# Shaping a minibinder for a wheat pectinesterase inhibitor domain

An asparagine sits between an isoleucine and a leucine on one helix of our target, a polar amide in an otherwise greasy stretch. The target is a pectinesterase inhibitor domain-containing protein from wheat (Triticum), and a 68-residue minibinder is modelled across this helix and its neighbours.

Target sequence: MAEDLPRLSPQSALKMDQRKTAATTHFLASEGAAEADTWGLAKTAVLIGINLADDAIFDLTHGKILPEPKDKKAEAAMDACVKAYDKVGLAFAEASDELRARRYPAAKEEMASVAPLLQRCDGGLVKVGLPSPLPRYSADCLQTTIIGIAITNLVK

Starting binder: MTPEDMKQIYERQAEILAEFREAHRRGKTRSRAEYRITEEQMIEARELFTKAANDPEFLERLAEADRE

The two are predicted to dock like this:
């Protein structure tokens, strides 16, 4: 990925430079530049969301946070959760791209699509008598969308 | 949502980053590579979320933005 292409494209090089600068130099050097810090916080929030979704999928598919399904209805509910978290990760990834392109209403829309996905997963598990898998993953993803949208509103 | 609620969410974000850092140290990262948070990013972002959690004026603005 980074081997030979981002440096040959001015847009790709700018994207990579902005990510490095924001993560390493910009955050530490910024004292009262709330706009730049706010944009960096929003980008970080969506990255956290992507990582949370990937962790949730892994744990769901490796039996770490729910018991092995006992019947086909439970198996289907768990599979639906895996699909829901895959869409959550995609929504955060799209929000990341929209923030990079400074299309802030679109970024907020992608993040807002996360809550229904989480509710669909959690509700489906309850219907088959399984515990909601995660005060951790579901709550963390939801809180991440709340903070990500609110921070993005401050960037505009 | 209140500024206090936002403060707690920011503090939780800092905790999540610390958990990612610990998992990374133990070689247990599961994130897709192009969106993986680097260790440098985790450290810097955790400091920034902590600073924001202790800024009452910022928390008030954030809570107002959350209400639309």
């Amino acid at each position: 990925m980074a081997e030979d292409l981002p440096r040959l494209s001015p847009q790709s090089a700018l994207k990579m430079d902005q990510r490095k600068t924001a993560a390493t130099t910009h955050f530490l050097a910024s004292e009262g530049a709330a706009e730049a810090d706010t944009w960096g916080l929003a980008k970080t929030a969506v990255l956290i969301g992507i990582n949370l979704a990937d962790d949730a999928i892994f744990d769901l598919t490796h039996g770490k946070i729910l018991p092995e399904p006992k019947d086909k209805k439970a198996e289907a509910a768990m599979d639906a959760c895996v699909k829901a978290y895959d869409k959550v990760g995609l929504a955060f990834a799209e929000a990341s791209d929209e923030l990079r392109a400074r299309r802030y209403p679109a970024a907020k829309e992608e993040m807002a699509s996360v809550a229904p996905l989480l509710q669909r997963c959690d509700g489906g598990l309850v219907k088959v008598g399984l515990p909601s898998p995660l005060p951790r993953y579901s709550a963390d993803c939801l809180q991440t969308t709340i903070i990500g949208i609110a921070i993005t509103n401050l960037v505009k | 949502m209140t500024p206090e609620d936002m403060k707690q969410i920011y503090e939780r974000q800092a905790e999540i980053l610390a958990e990612f850092r610990e998992a990374h140290r133990r070689g247990k990262t599961r994130s897709r590579a192009e969106y993986r948070i680097t260790e440098e990013q985790m450290i810097e972002a955790r400091e920034l979320f902590t600073k924001a959690a202790n800024d009452p004026e910022f928390l008030e603005r954030l809570a107002e933005a959350d209400r639309e």

All structures and all effects on binding here are computed rather than measured. Each design mutates the best design so far and is compared with it, and its mutations carry forward only if it does better.

## Design 1: D66S

D66S is predicted to leave the complex's stability unchanged. On binder helix 3, the aspartate grazes target I146 and A150, while serine grazes only A150. Neither makes much contact, and D66 stays.

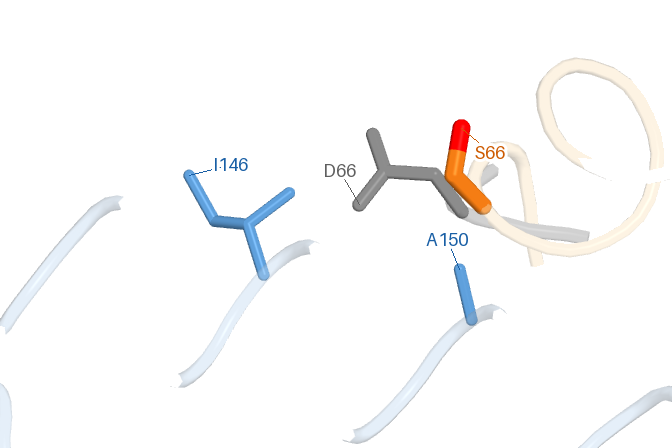
D66S beside target I146 and A150, with the old side chain gray, the new one orange and target residues blue. Throughout, dashed lines are the polar contacts of just the one model drawn; the discussion ignores those that don't recur across predictions.

## Design 2: L62Y/A65Q

L62Y/A65Q makes little predicted difference and is set aside. On helix 3, tyrosine keeps the leucine's packing against target A150, I151 and L154 but loses I147. Glutamine rests on target N153 and L154, without the alanine's backbone hydrogen bond to N153.

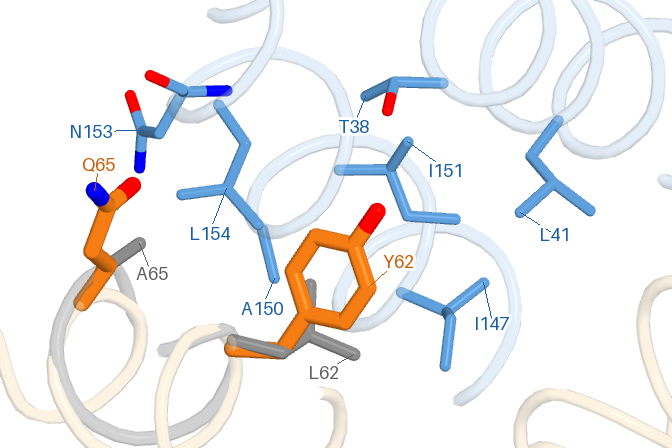
L62Y/A65Q with target I147, A150, I151, N153 and L154.

## Design 3: Q13A

Q13A is predicted to destabilize the complex. The helix 1 glutamine hydrogen-bonds to target T144, which a methyl group cannot do, and the variant has no reliable modelled placement. That bond probably helps position the helix, so Q13 stays.

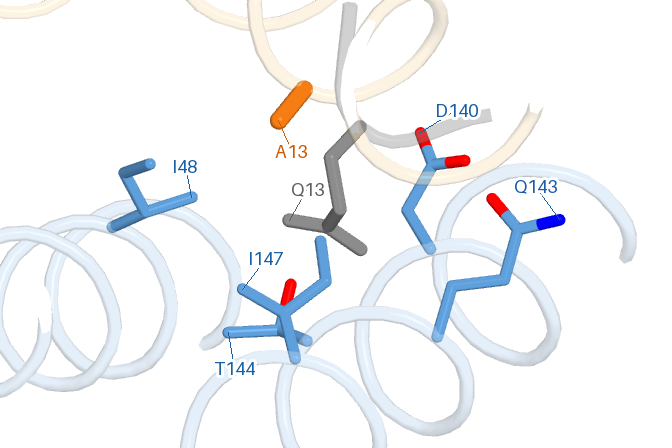
Q13A with target T144 and nearby I48, D140, Q143 and I147.

## Design 4: A45G

A45G is predicted to stabilize the complex and carries forward. The helix 2 alanine presses against target T44, which glycine only brushes. Binder Y10 now reaches target L41 and binder L17 reaches T44, while binder Y35 and I37 lose target L47 and I48, respectively. Glycine usually costs helix stability, but removing the methyl may let helix 1 settle closer.

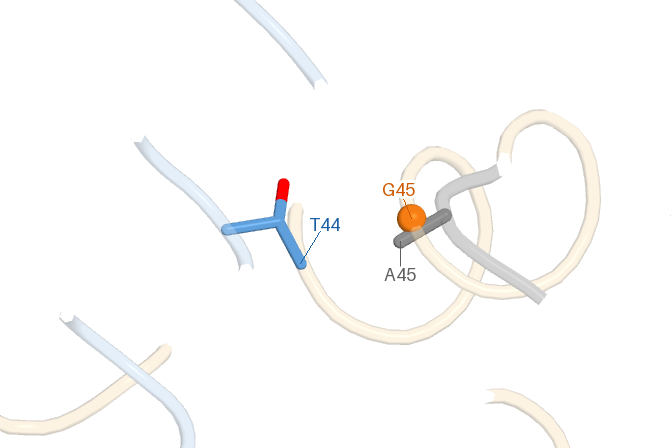
A45G beside target T44.

## Design 5: I37M/E68Q

Together, I37M/E68Q is predicted to stabilize the complex, and both mutations are kept. In the binder's loop, methionine meets target L47 and N51, just as isoleucine does. Position 68 has no lasting contact either way. The contacts don't explain the gain, and neither mutation can be credited alone.

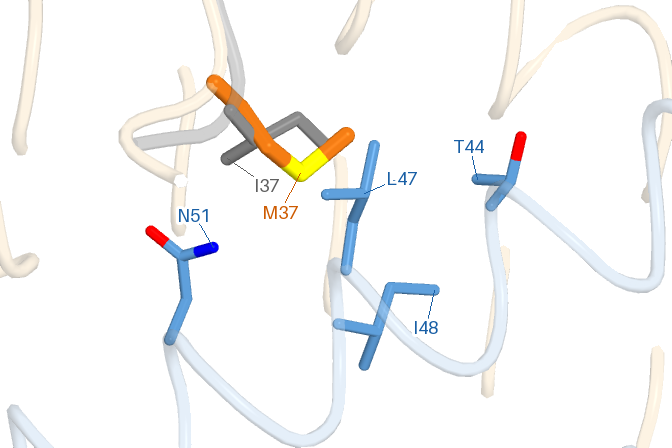
I37M with target T44, L47, I48 and N51, the old binder overlaid on the new pose.

## Design 6: F20K/E57K

F20K/E57K is predicted to destabilize the complex severely. F20, on helix 1, lies against target I48, N51 and L52, whereas E57, on helix 3, has no steady partner on the target. The variant cannot be placed with confidence. A charge in that largely hydrophobic patch is the likelier cause.

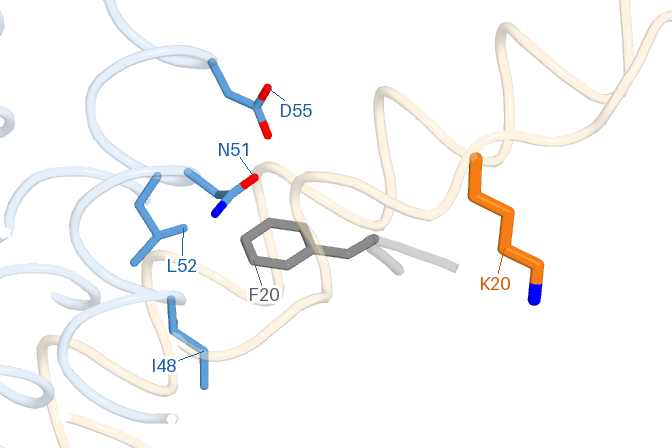
F20K overlaid on the earlier pose, with target I48, N51, L52 and D55.

## Design 7: E19P/R30N

E19P/R30N brings a large predicted destabilization, with no dependable pose. Binder E19 forms a salt bridge with target R136, and loop residue R30 leans on target F58, though near the like-charged K64. Proline removes the bridge and may distort helix 1, but its effect can't be separated from that of R30N.

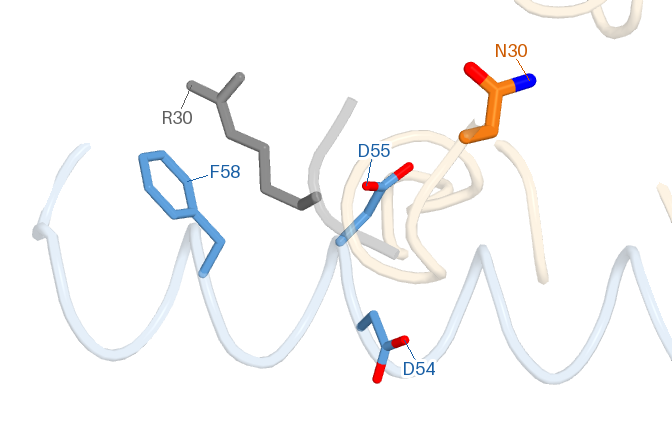
R30N overlaid on the earlier pose, with target D54, D55 and F58.

## Design 8: D66S

On a binder now carrying A45G and I37M/E68Q, D66S is predicted to stabilize the complex and is kept. Both side chains merely skim target A150, so local contacts offer no explanation. Farther away, binder Y35 gains target S96 and D97, and binder M37 trades target N51 for I48. Given design 1, the benefit may depend on the background.

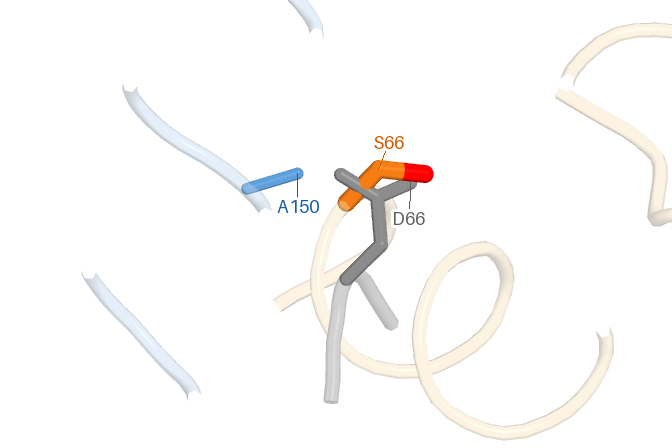
D66S beside target A150.

## Design 9: R32V/R61M

R32V/R61M is predicted to destabilize the complex greatly. Loop residue R32 lies along target I50, D54 and G89, holding D54 through a salt bridge and a backbone hydrogen bond. R61, on helix 3, only grazes target L154. The variant's placement is uncertain, plausibly because valine lacks arginine's reach and charge.

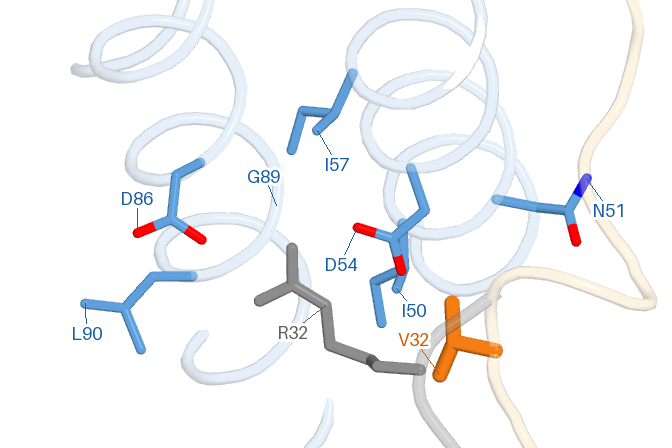
R32V overlaid on the earlier pose, with target residues including I50, D54 and G89.

## Design 10: F20R/Q41V

A steep drop in predicted stability follows F20R/Q41V, and no trustworthy pose emerges. Q41, on helix 2, has only a glancing contact with target L47. Suspicion falls mainly on binder position 20, where a cation again replaces the ring that covers target I48, N51 and L52.

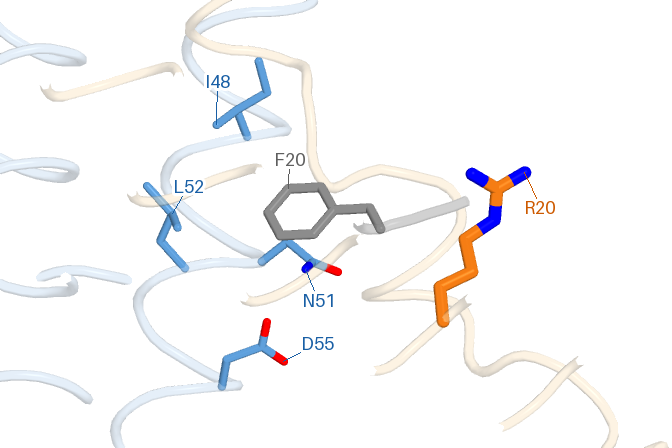
F20R overlaid on the earlier pose, with target I48, N51, L52 and D55.

## Design 11: F20H

F20H alone is predicted to destabilize the complex sharply. Histidine retains target I48 and N51 and even hydrogen-bonds to N51, though it loses L52. The new bond apparently cannot repay the cost of burying a polar ring among hydrophobic side chains.

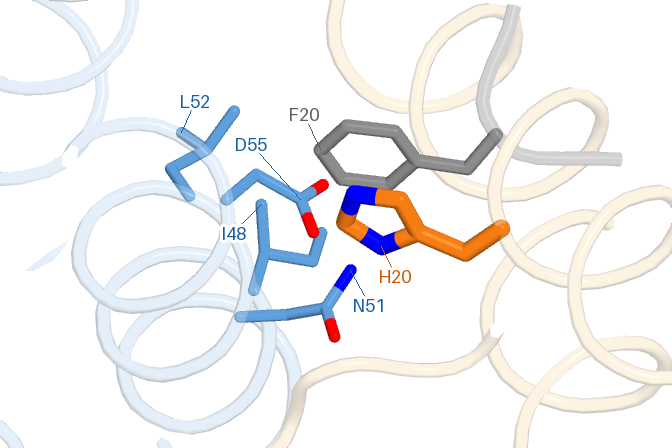
F20H with target I48, N51, L52 and D55.

## Design 12: Y10S/L48Y

Y10S/L48Y is also predicted to be strongly destabilizing. Y10, on helix 1, contacts target L41, I147 and I151, while L48, on helix 2, fits against target D37, G40 and L41. Tyrosine may be too bulky at position 48, or serine may weaken helix 1, but without a reliable pose the cause stays open.

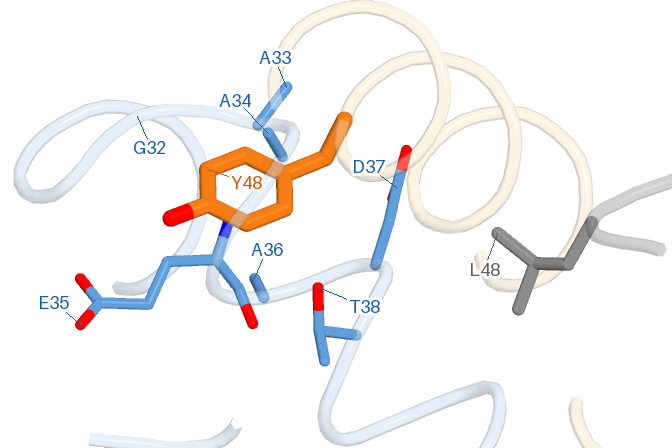
L48Y overlaid on the earlier pose, with target G32 through T38.

## Design 13: Y10A/R12H

Y10A/R12H is predicted to stabilize the complex and becomes the best design so far. Alanine gives up the tyrosine's packing and just brushes target I147, while binder F49 gains target I151 and binder A65 gains A150.

Nearby on helix 1, R12 forms a salt bridge with target D140 but sits close to target R136. Histidine hydrogen-bonds to D140 and, being mostly neutral, may relieve that repulsion. Either mutation, or both, could supply the gain.

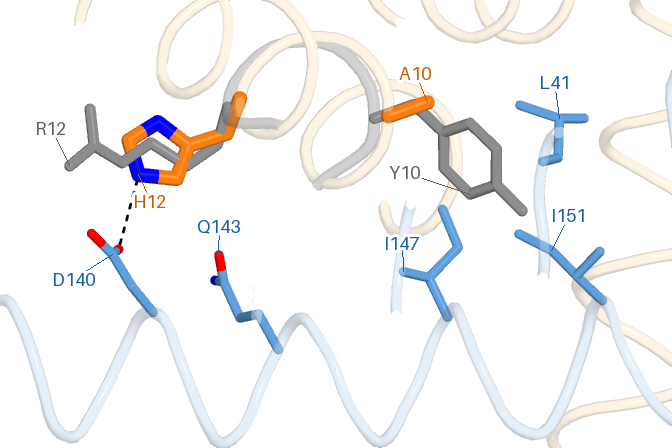
Y10A/R12H with target L41, D140, Q143, I147 and I151.

## Design 14: F49L

F49L is predicted to destabilize the complex by a wide margin. From helix 2, phenylalanine spans target L41, T44 and A45 on one helix and I147 and I151 on another. Leucine reaches only the first group. The binder shifts, and its M1 and I9 lose their hold on target Q143, I146 and I147. Hydrophobicity without the ring's reach seems insufficient.

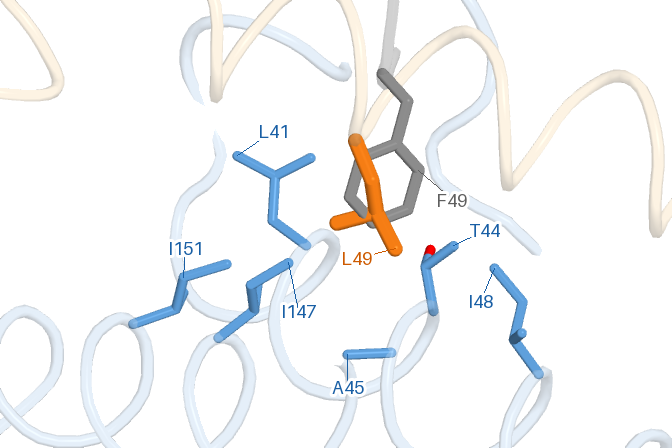
F49L with target L41, T44, A45, I48, I147 and I151.

## Design 15: L48N

Predicted stability holds about level with L48N, so leucine stays. Asparagine loses the packing against target D37 and G40 and only skims L41, while elsewhere binder S31 gains a hydrogen bond to target N51. The leucine's contacts appear dispensable.

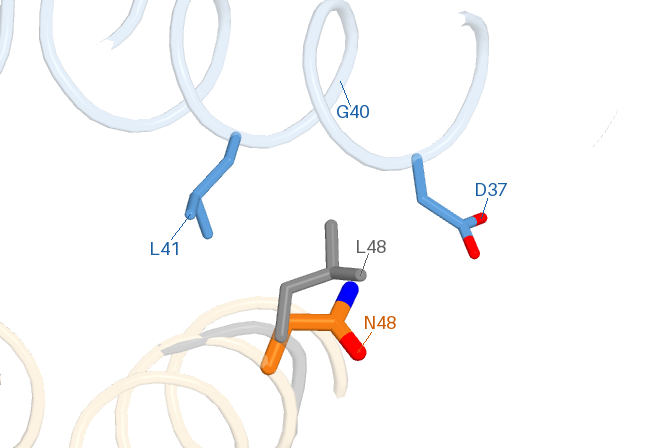
L48N with target D37, G40 and L41.

## Design 16: R32V/F49D

R32V/F49D is predicted to destabilize the complex heavily. Neither new residue keeps a steady contact with the target. The binder moves, breaking the links from its Q13 to target T144 and its E19 to target R136. Losing the salt bridge to target D54 and offering a carboxylate to a hydrophobic patch probably both hurt.

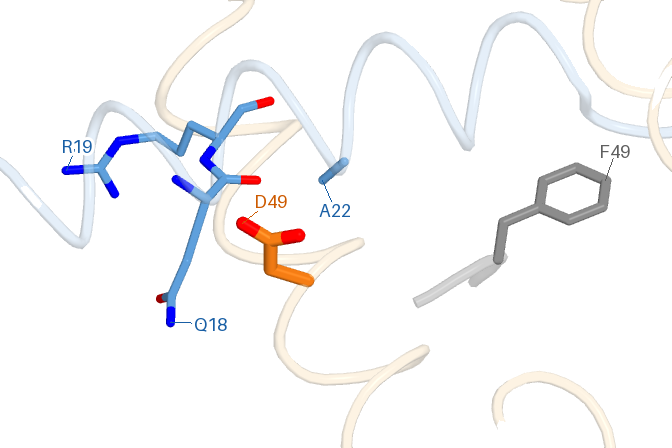
F49D with target Q18, R19 and A22, the old binder overlaid on the new pose.

## Design 17: F20M

F20M is predicted to leave the complex about as stable as before, and F20 stays. Methionine contacts target I48 and N51, and binder I16 picks up target I48 and L52. Since methionine and histidine both lose L52, their different outcomes suggest that nonpolar character matters more than that contact.

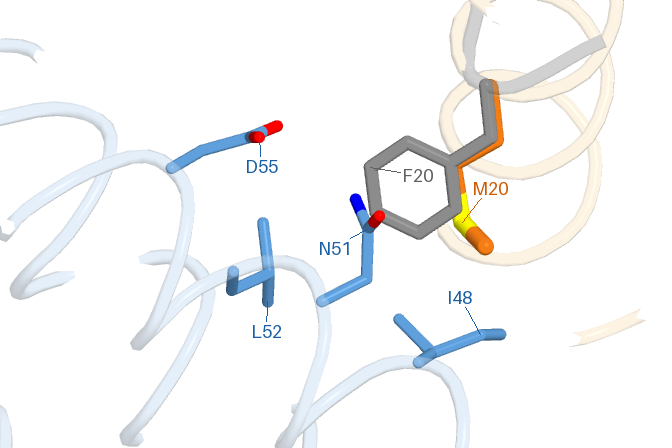
F20M with target I48, N51, L52 and D55.

## The resulting binder

Design 13 is the best overall, carrying Y10A/R12H/I37M/A45G/D66S/E68Q. It is predicted to form a far more stable complex than the starting binder, and its interface is modelled with confidence.

Final sequence: MTPEDMKQIAEHQAEILAEFREAHRRGKTRSRAEYRMTEEQMIEGRELFTKAANDPEFLERLAEASRQ

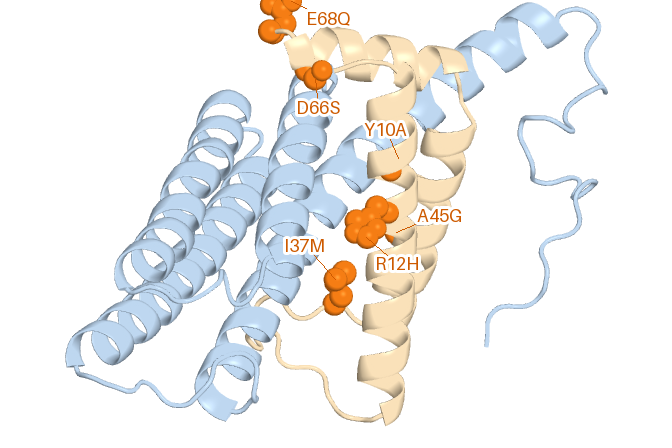
The final complex, with the target pale blue, the binder pale orange and side chains that differ from the start as orange spheres.

## What this target wants

The predictions favor hydrophobic anchors at binder positions 49 and 20. Position 49 does best with phenylalanine, which bridges the target helices bearing L41 and I151. Position 20 accepts phenylalanine or methionine against target I48 and N51.

Around them, the predictions favor glutamine at 13 for its hydrogen bond to target T144. Arginine at 32 facing target D54 and glutamate at 19 facing target R136 also look valuable, though that evidence comes from paired mutations. Glycine is favored at 45, as is serine at 66 in the later background. Y10A/R12H and I37M/E68Q are supported only as pairs.

The changes to avoid, by these predictions, are polar or charged residues at 20, smaller or acidic ones at 49, alanine at 13, and probably valine at 32 or proline within helix 1.